# Substitutions in a minibinder designed against Imm1

The target was the immunity protein Imm1 from Pseudonocardiaceae, possibly represented by a single domain.

Target sequence: MVELEAWYDEEQDEAVTVRTSAELDAVLDAVIAWDGRIVVHLKPARPADTNTRRKTLDVGVHGNTGQGALVYTSPDGRWFSRATSGSDANADGRILYYYMNSDTEYPADSEIPLDVVRRAAHEYLTTGGQRPTAATWQTPPAWYPTAG

The starting design was an 87-residue minibinder.

Starting sequence: NLSPTYNITPRERRQLRKDVAALVRKLAYDVTPKEAERLVDGVTALDATEATLAPLVQELFPGRDPGDKRHLARDLAKLAERVKAAQ

Predicted starting complex, target first:
Amino acid sequence: MVELEAWYDEEQDEAVTVRTSAELDAVLDAVIAWDGRIVVHLKPARPADTNTRRKTLDVGVHGNTGQGALVYTSPDGRWFSRATSGSDANADGRILYYYMNSDTEYPADSEIPLDVVRRAAHEYLTTGGQRPTAATWQTPPAWYPTAG
Amino acid sequence: NLSPTYNITPRERRQLRKDVAALVRKLAYDVTPKEAERLVDGVTALDATEATLAPLVQELFPGRDPGDKRHLARDLAKLAERVKAAQ
Repeated sequence: MVELEAWYDEEQDEAVTVRTSAELDAVLDAVIAWDGRIVVHLKPARPADTNTRRKTLDVGVHGNTGQGALVYTSPDGRWFSRATSGSDANADGRILYYYMNSDTEYPADSEIPLDVVRRAAHEYLTTGGQRPTAATWQTPPAWYPTAG
Repeated sequence: NLSPTYNITPRERRQLRKDVAALVRKLAYDVTPKEAERLVDGVTALDATEATLAPLVQELFPGRDPGDKRHLARDLAKLAERVKAAQ
């Protein structure tokens, strides 16, 4: 049985537990209704091993525009979603997403349709932490922290 | 006891513990309650900067990737600036 922790409200004292796609959608829909670019951090609640514990999905949503963005993290690396319609703005552009009382920078070309973001989040849940295939992925741009 | 720190309420301190934990989780790592308290002490110090926070991050997380530690120190410094601005 797959179970996730969701972290998205800076006032949380403990994780929100997510076990089903319906519960995941309830979290996403609540955050989408806040409007603004906001991240839901997902991680395994009961990982089988330390590698699985370090496989996380950050689900960025922006309800007002119907867009979002994804960051997948694992022991092997970090990847951002990549827009399939080529943006000429490219990876030098940056967009701020809000996470737990802090801002985080995403490449401007990481934003994708929210329905793709939602499907990727569901795939992460059902696979128990694998990188979703619903999205196209890119490595972090040179300005991103782990590039140093 | 005592890099001097800003006075913060217990509620503000509890929130800062959650905020620093969130920054560590963003890098896909865990933080213990003791480590979170140490990070809050660092962030609330009157002299908190990236330069003072980097050694603290190295002390608490010596086995982590150097790039991750630099970015944690930078994120903690941004949080420290917000603490200062709220005074």

The site comprised target strand residues such as W7 and Y99, an acidic loop (E10 to D13), a basic region (K43, R53, R54 and R78) and the C-terminal tail. All structures and effects on binding were computed rather than measured, with each outcome judged from the predicted interface. At each step, substitutions were made in the current lead, the best design up to that point.

## Step 1. R11Q, K18V and R25K

With R11Q, K18V and R25K in helix 1, the target was predicted to be engaged far worse than by the starting design. No reliable pose emerged. Binder R11 had made no stable contact, but R25 had rested against target W7, and K18 had formed a salt bridge with target D13 and hydrogen bonds to the backbone of E11 and Q12. Valine can make neither interaction, a plausible but unisolated cause.

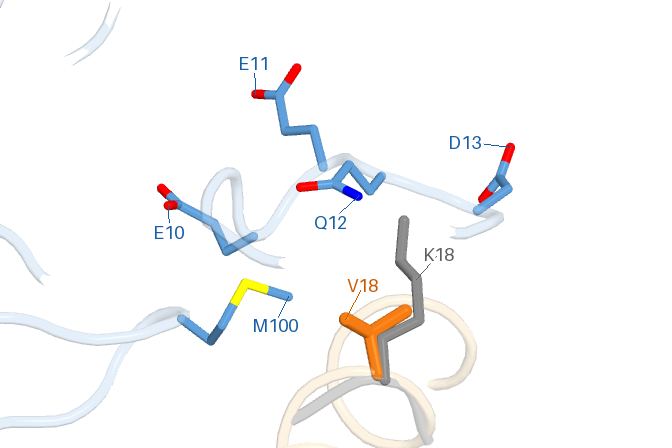
K18V overlaid on the earlier pose near target E10 to D13 and M100, with the old side chain gray, the new one orange and target residues blue. Throughout, dashed lines are the polar contacts of just the one model drawn; the discussion ignores those that don't recur across predictions.

## Step 2. K18Y, Y29Q and H71L

In the K18Y, Y29Q and H71L variant, the predicted interaction was greatly weakened. The binder could not be placed with confidence. Its K18 again lost the charge that suited the acidic loop. Loop residue Y29 had hydrogen-bonded and packed with target R54, while H71 in helix 4 had lain against target Y144 and P145. Any of these changes could have contributed.

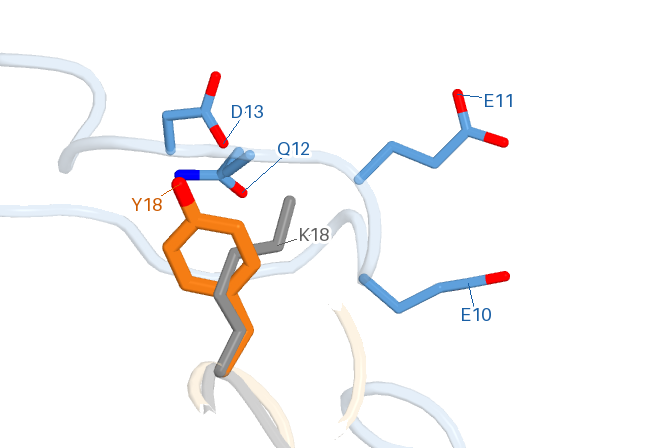
K18Y overlaid on the earlier pose beside target E10 to D13.

## Step 3. A22L, G67F and R82N

Judged against the current lead, A22L, G67F and R82N conferred greatly diminished predicted binding. The pose was uncertain. Binder A22 in helix 1 had packed against target Y99 and M100. In helix 4, G67 had grazed target P145 and R82 had hydrogen-bonded to target N101. The bulkier replacements may have crowded the interface, and asparagine may have lacked arginine's reach.

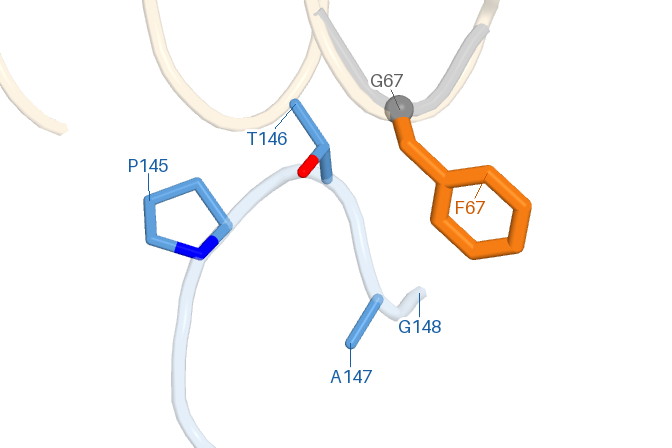
G67F overlaid on the earlier pose beside target P145 to G148.

## Step 4. D30N

The D30N variant seemed, by prediction, to bind far less strongly than the current lead. Binder loop residue D30 had formed salt bridges with target K43 and R53, whereas the variant had no dependable pose. Asparagine keeps roughly the shape of aspartate without its charge, so this single substitution suggested that the basic region needed an acidic partner.

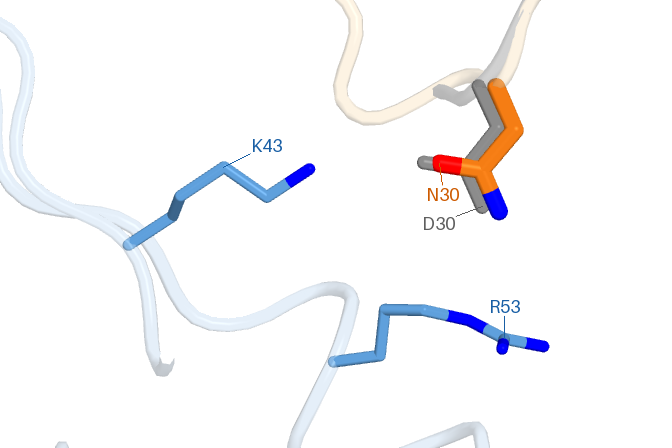
D30N overlaid on the earlier pose near target K43 and R53.

## Step 5. Y29M

With Y29M in place, modelled engagement was better, and the variant became the current lead. Tyrosine's hydrogen bond and packing with target R54 disappeared, and methionine made no lasting contact. Elsewhere, binder K26 gained a hydrogen bond to target T104, but binder R64 approached the like-charged target R54, and K18 and R82 lost some packing. These contacts did not readily explain the gain.

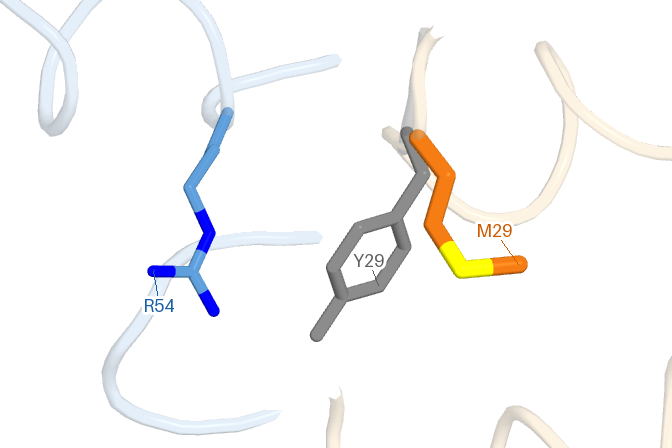
Y29M beside target R54.

## Step 6. M29Y, E35Q and R64M

In the M29Y, E35Q and R64M variant, the computed interaction was strengthened, and all three were carried forward. The restored tyrosine recovered its contacts with target R54. Position 35, in helix 2, had no stable contact before or after. Neutral methionine at loop position 64 removed a positive charge near target R54, which gained a salt bridge with binder D68 and a hydrogen bond to the backbone of binder A28, although the bond to target T104 was lost. Reduced repulsion was a reasonable explanation, but R64M was not tested alone.

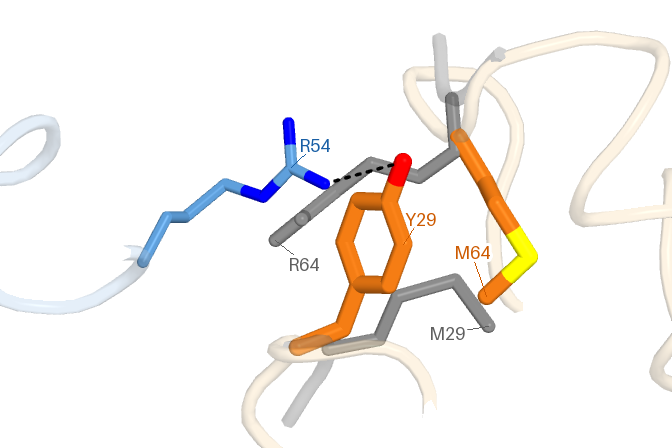
M29Y and R64M near target R54.

## Step 7. K26M, D30T and R82K

Relative to the current lead, K26M, D30T and R82K greatly reduced predicted binding. Methionine at position 26 in helix 1 still packed against target Y99, and lysine at 82 kept the hydrogen bond to the backbone of target N101. Threonine at 30, however, lost the salt bridges to target K43 and R53 and only brushed R53. Together with D30N, this pointed to the missing negative charge as a likely cause.

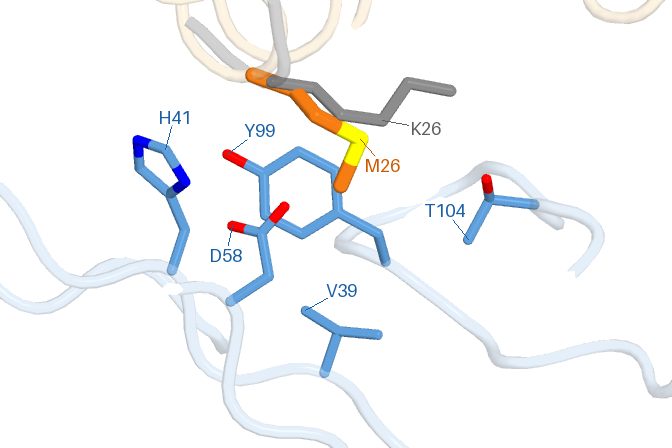
K26M among target V39, H41, D58, Y99 and T104.

## Step 8. A22I, L23N and R74W

The A22I, L23N and R74W variant appeared in the model to bind much less strongly than the current lead. No trustworthy pose was found. Binder L23 in helix 1 had scarcely reached target S102, and R74 in helix 4 had packed on target P145. Isoleucine may have been too large for alanine's place against target Y99 and M100, though the other substitutions could also have been responsible.

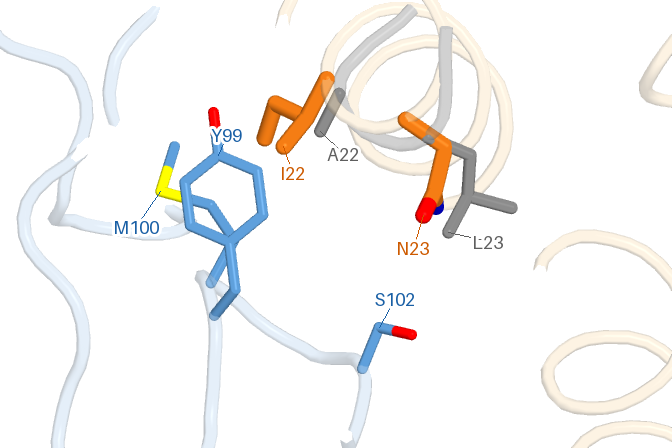
A22I and L23N near target Y99, M100 and S102.

## Step 9. A22E

With A22E in place, predicted engagement was far worse than for the current lead. Glutamate kept the packing against target Y99 and M100 and added a hydrogen bond to Y99. However, binder Q15 and K18 lost hydrogen bonds to the backbone of target E10 and E11, respectively, and binder R25 came near the like-charged target K43. A larger residue may have displaced helix 1, which would also fit the leucine and isoleucine variants.

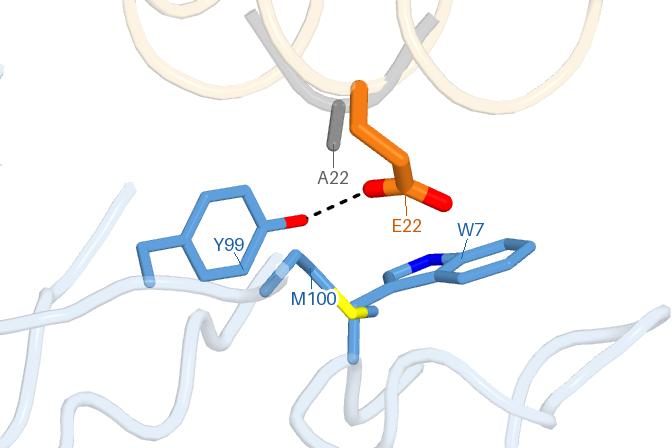
A22E beside target W7, Y99 and M100.

## Step 10. A28R

In the A28R variant, the modelled interaction was severely weakened. Binder loop residue A28 had packed against target R54 and T73, with its backbone hydrogen-bonded to R54. Arginine yielded no credible pose, perhaps because it brought bulk and positive charge into a tight, already basic space.

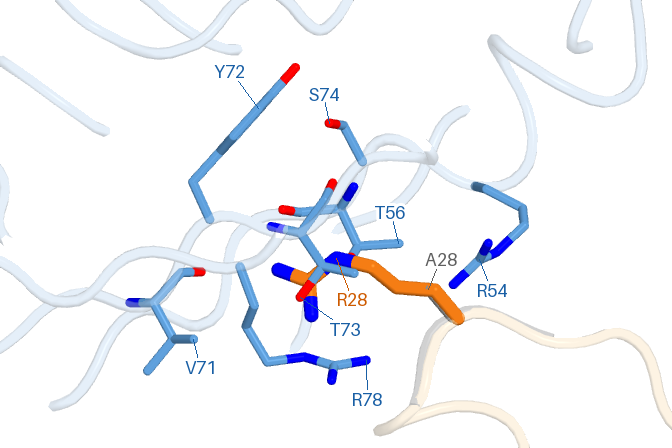
A28R overlaid on the earlier pose near target R54, T56, T73 and R78.

## Step 11. K26I, Y29K and H71Q

Compared with the current lead, K26I, Y29K and H71Q lowered computed binding sharply. The placement of the binder was unresolved. Its K26 had packed against target Y99, Y29 against target R54, and H71 against target Y144 to T146. Lysine at 29 may have been repelled by R54, but the individual effects could not be separated.

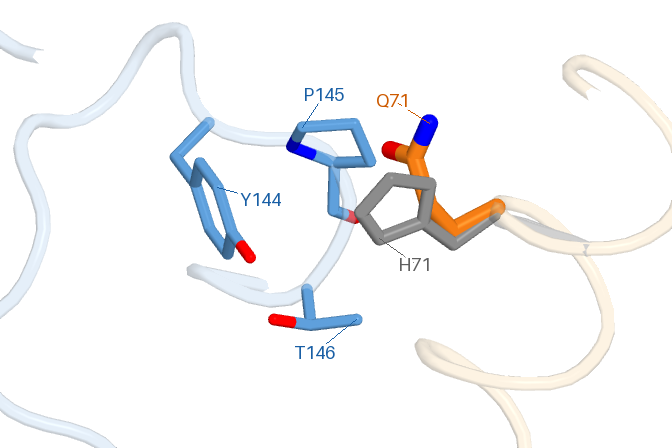
H71Q overlaid on the earlier pose beside target Y144 to T146.

## Step 12. A28D

The A28D variant was predicted to bind far less strongly than the current lead. Aspartate did form salt bridges with target K43 and R54, which alanine could not. Yet binder Y29 lost its contacts with R54, and the backbone of binder L27 lost its hydrogen bond to target R78. Since either charge fared badly at position 28, limited room seemed the likelier constraint.

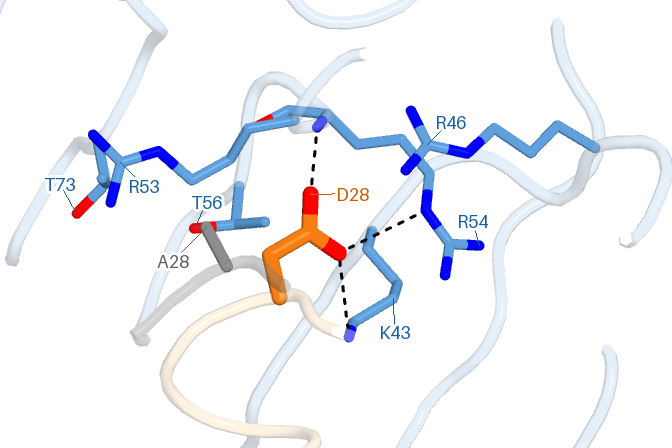
A28D among target K43, R46, R53, R54, T56 and T73.

## Step 13. R25Y, L27F and D68R

With R25Y, L27F and D68R in place, the target was expected to be engaged far worse. The model offered no firm pose. In helix 1, binder R25 had packed on target W7, and the backbone of L27 had bonded to target R78. Binder D68 in helix 4 had formed salt bridges with target R54 and R78, so reversing its charge plausibly introduced repulsion, although this was not isolated.

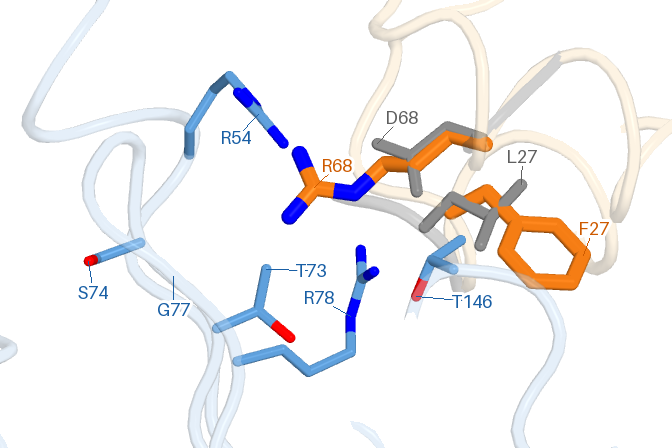
D68R and L27F overlaid on the earlier pose near target R54, T73, R78 and T146.

## Step 14. D19E, R25E and R74Q

In the D19E, R25E and R74Q variant, the predicted interaction was much weaker. Its pose remained in doubt. Binder D19 in helix 1 had hydrogen-bonded to target N101, while R25 and R74 had packed against target W7 and P145, respectively. Lengthening the aspartate or shortening either arginine might have disturbed the fit.

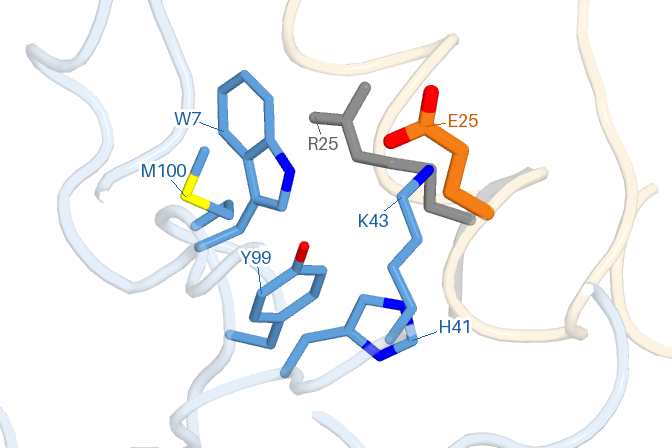
R25E near target W7, H41, K43, Y99 and M100.

## Step 15. I8V, A28G and D65I

Judged against the current lead, the loop substitutions I8V, A28G and D65I conferred improved predicted binding, and all were retained. Position 8 had no stable contact in either form. Glycine gave up alanine's packing but bonded backbone to backbone with target R54. Isoleucine at 65 packed against target R53, whereas aspartate had only skimmed R54. Binder Y29 moved from R54 onto target N51, T52 and R53, and binder D30 lost its salt bridge to R53. Glycine may have let the loop settle differently, but no single substitution could be credited.

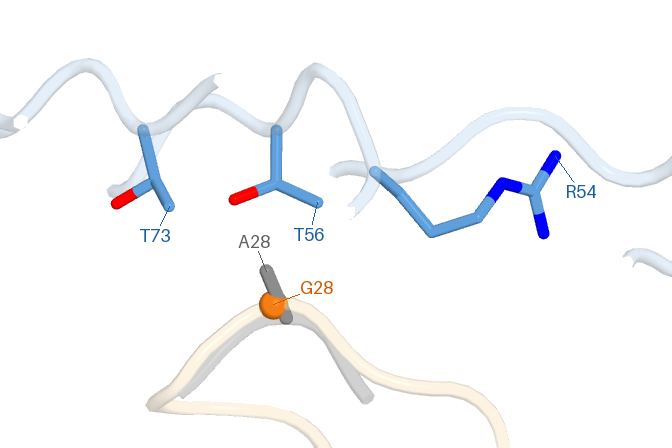
A28G beside target R54, T56 and T73.

## Step 16. L2P, Q15R and F61Y

The L2P, Q15R and F61Y variant seemed, by prediction, to bind about as strongly as the current lead, which was kept. Loop position 2 still had no stable contact. Arginine at 15 in helix 1 preserved the hydrogen bond to the backbone of target E10 and added a salt bridge with target E11. Tyrosine at loop position 61 packed on target T50, which phenylalanine had hardly touched. The added contacts brought no evident net benefit.

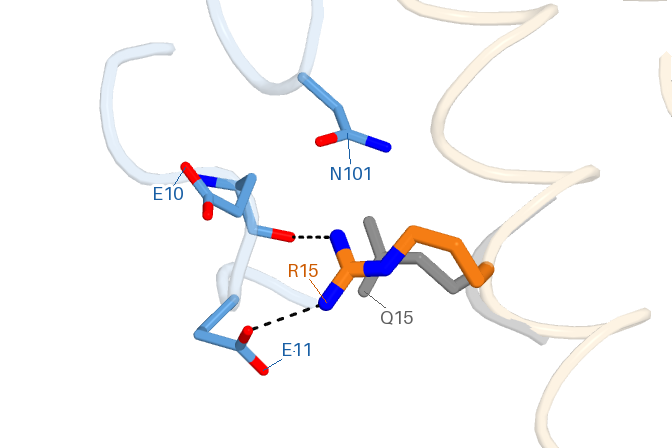
Q15R near target E10, E11 and N101.

## The final design and the preferences of Imm1

The best design came from step 15 and differed from the start by I8V, A28G, E35Q, R64M and D65I. Its predicted binding was far better than the starting design's, with a confidently modelled interface.

Final sequence: NLSPTYNVTPRERRQLRKDVAALVRKLGYDVTPKQAERLVDGVTALDATEATLAPLVQELFPGMIPGDKRHLARDLAKLAERVKAAQ

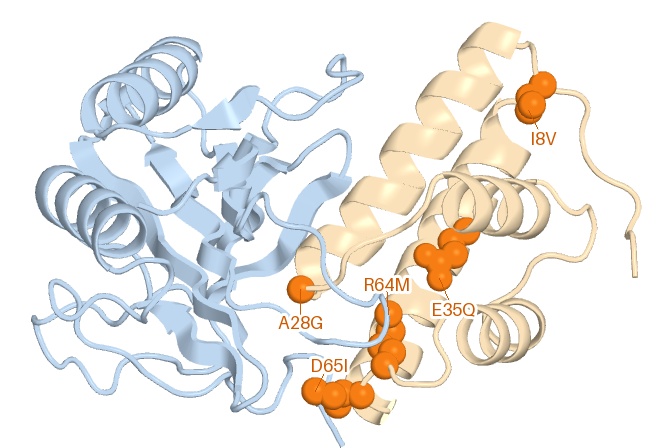
The final complex, with the target pale blue, the binder pale orange and side chains that differ from the start as orange spheres.

The clearest preferences, supported by single substitutions, were for negative charge at binder position 30, facing target K43 and R54 in the final model, and for small residues at 22, against target Y99 and M100, and 28, against target R54.

Less directly, the predictions favored K18 beside the target's acidic loop, acidic D68 opposite target R53 and R78, and uncharged residues at binder positions 64 and 65. Binder R25, K26, Y29 and H71 supplied packing, and D19 and R82 hydrogen-bonded to target N101, although none was shown to be indispensable.

The predictions argued against enlarging positions 22 or 28, even to gain a hydrogen bond or salt bridge, against neutralizing D30 and, more tentatively, against placing positive charge near the target's basic region.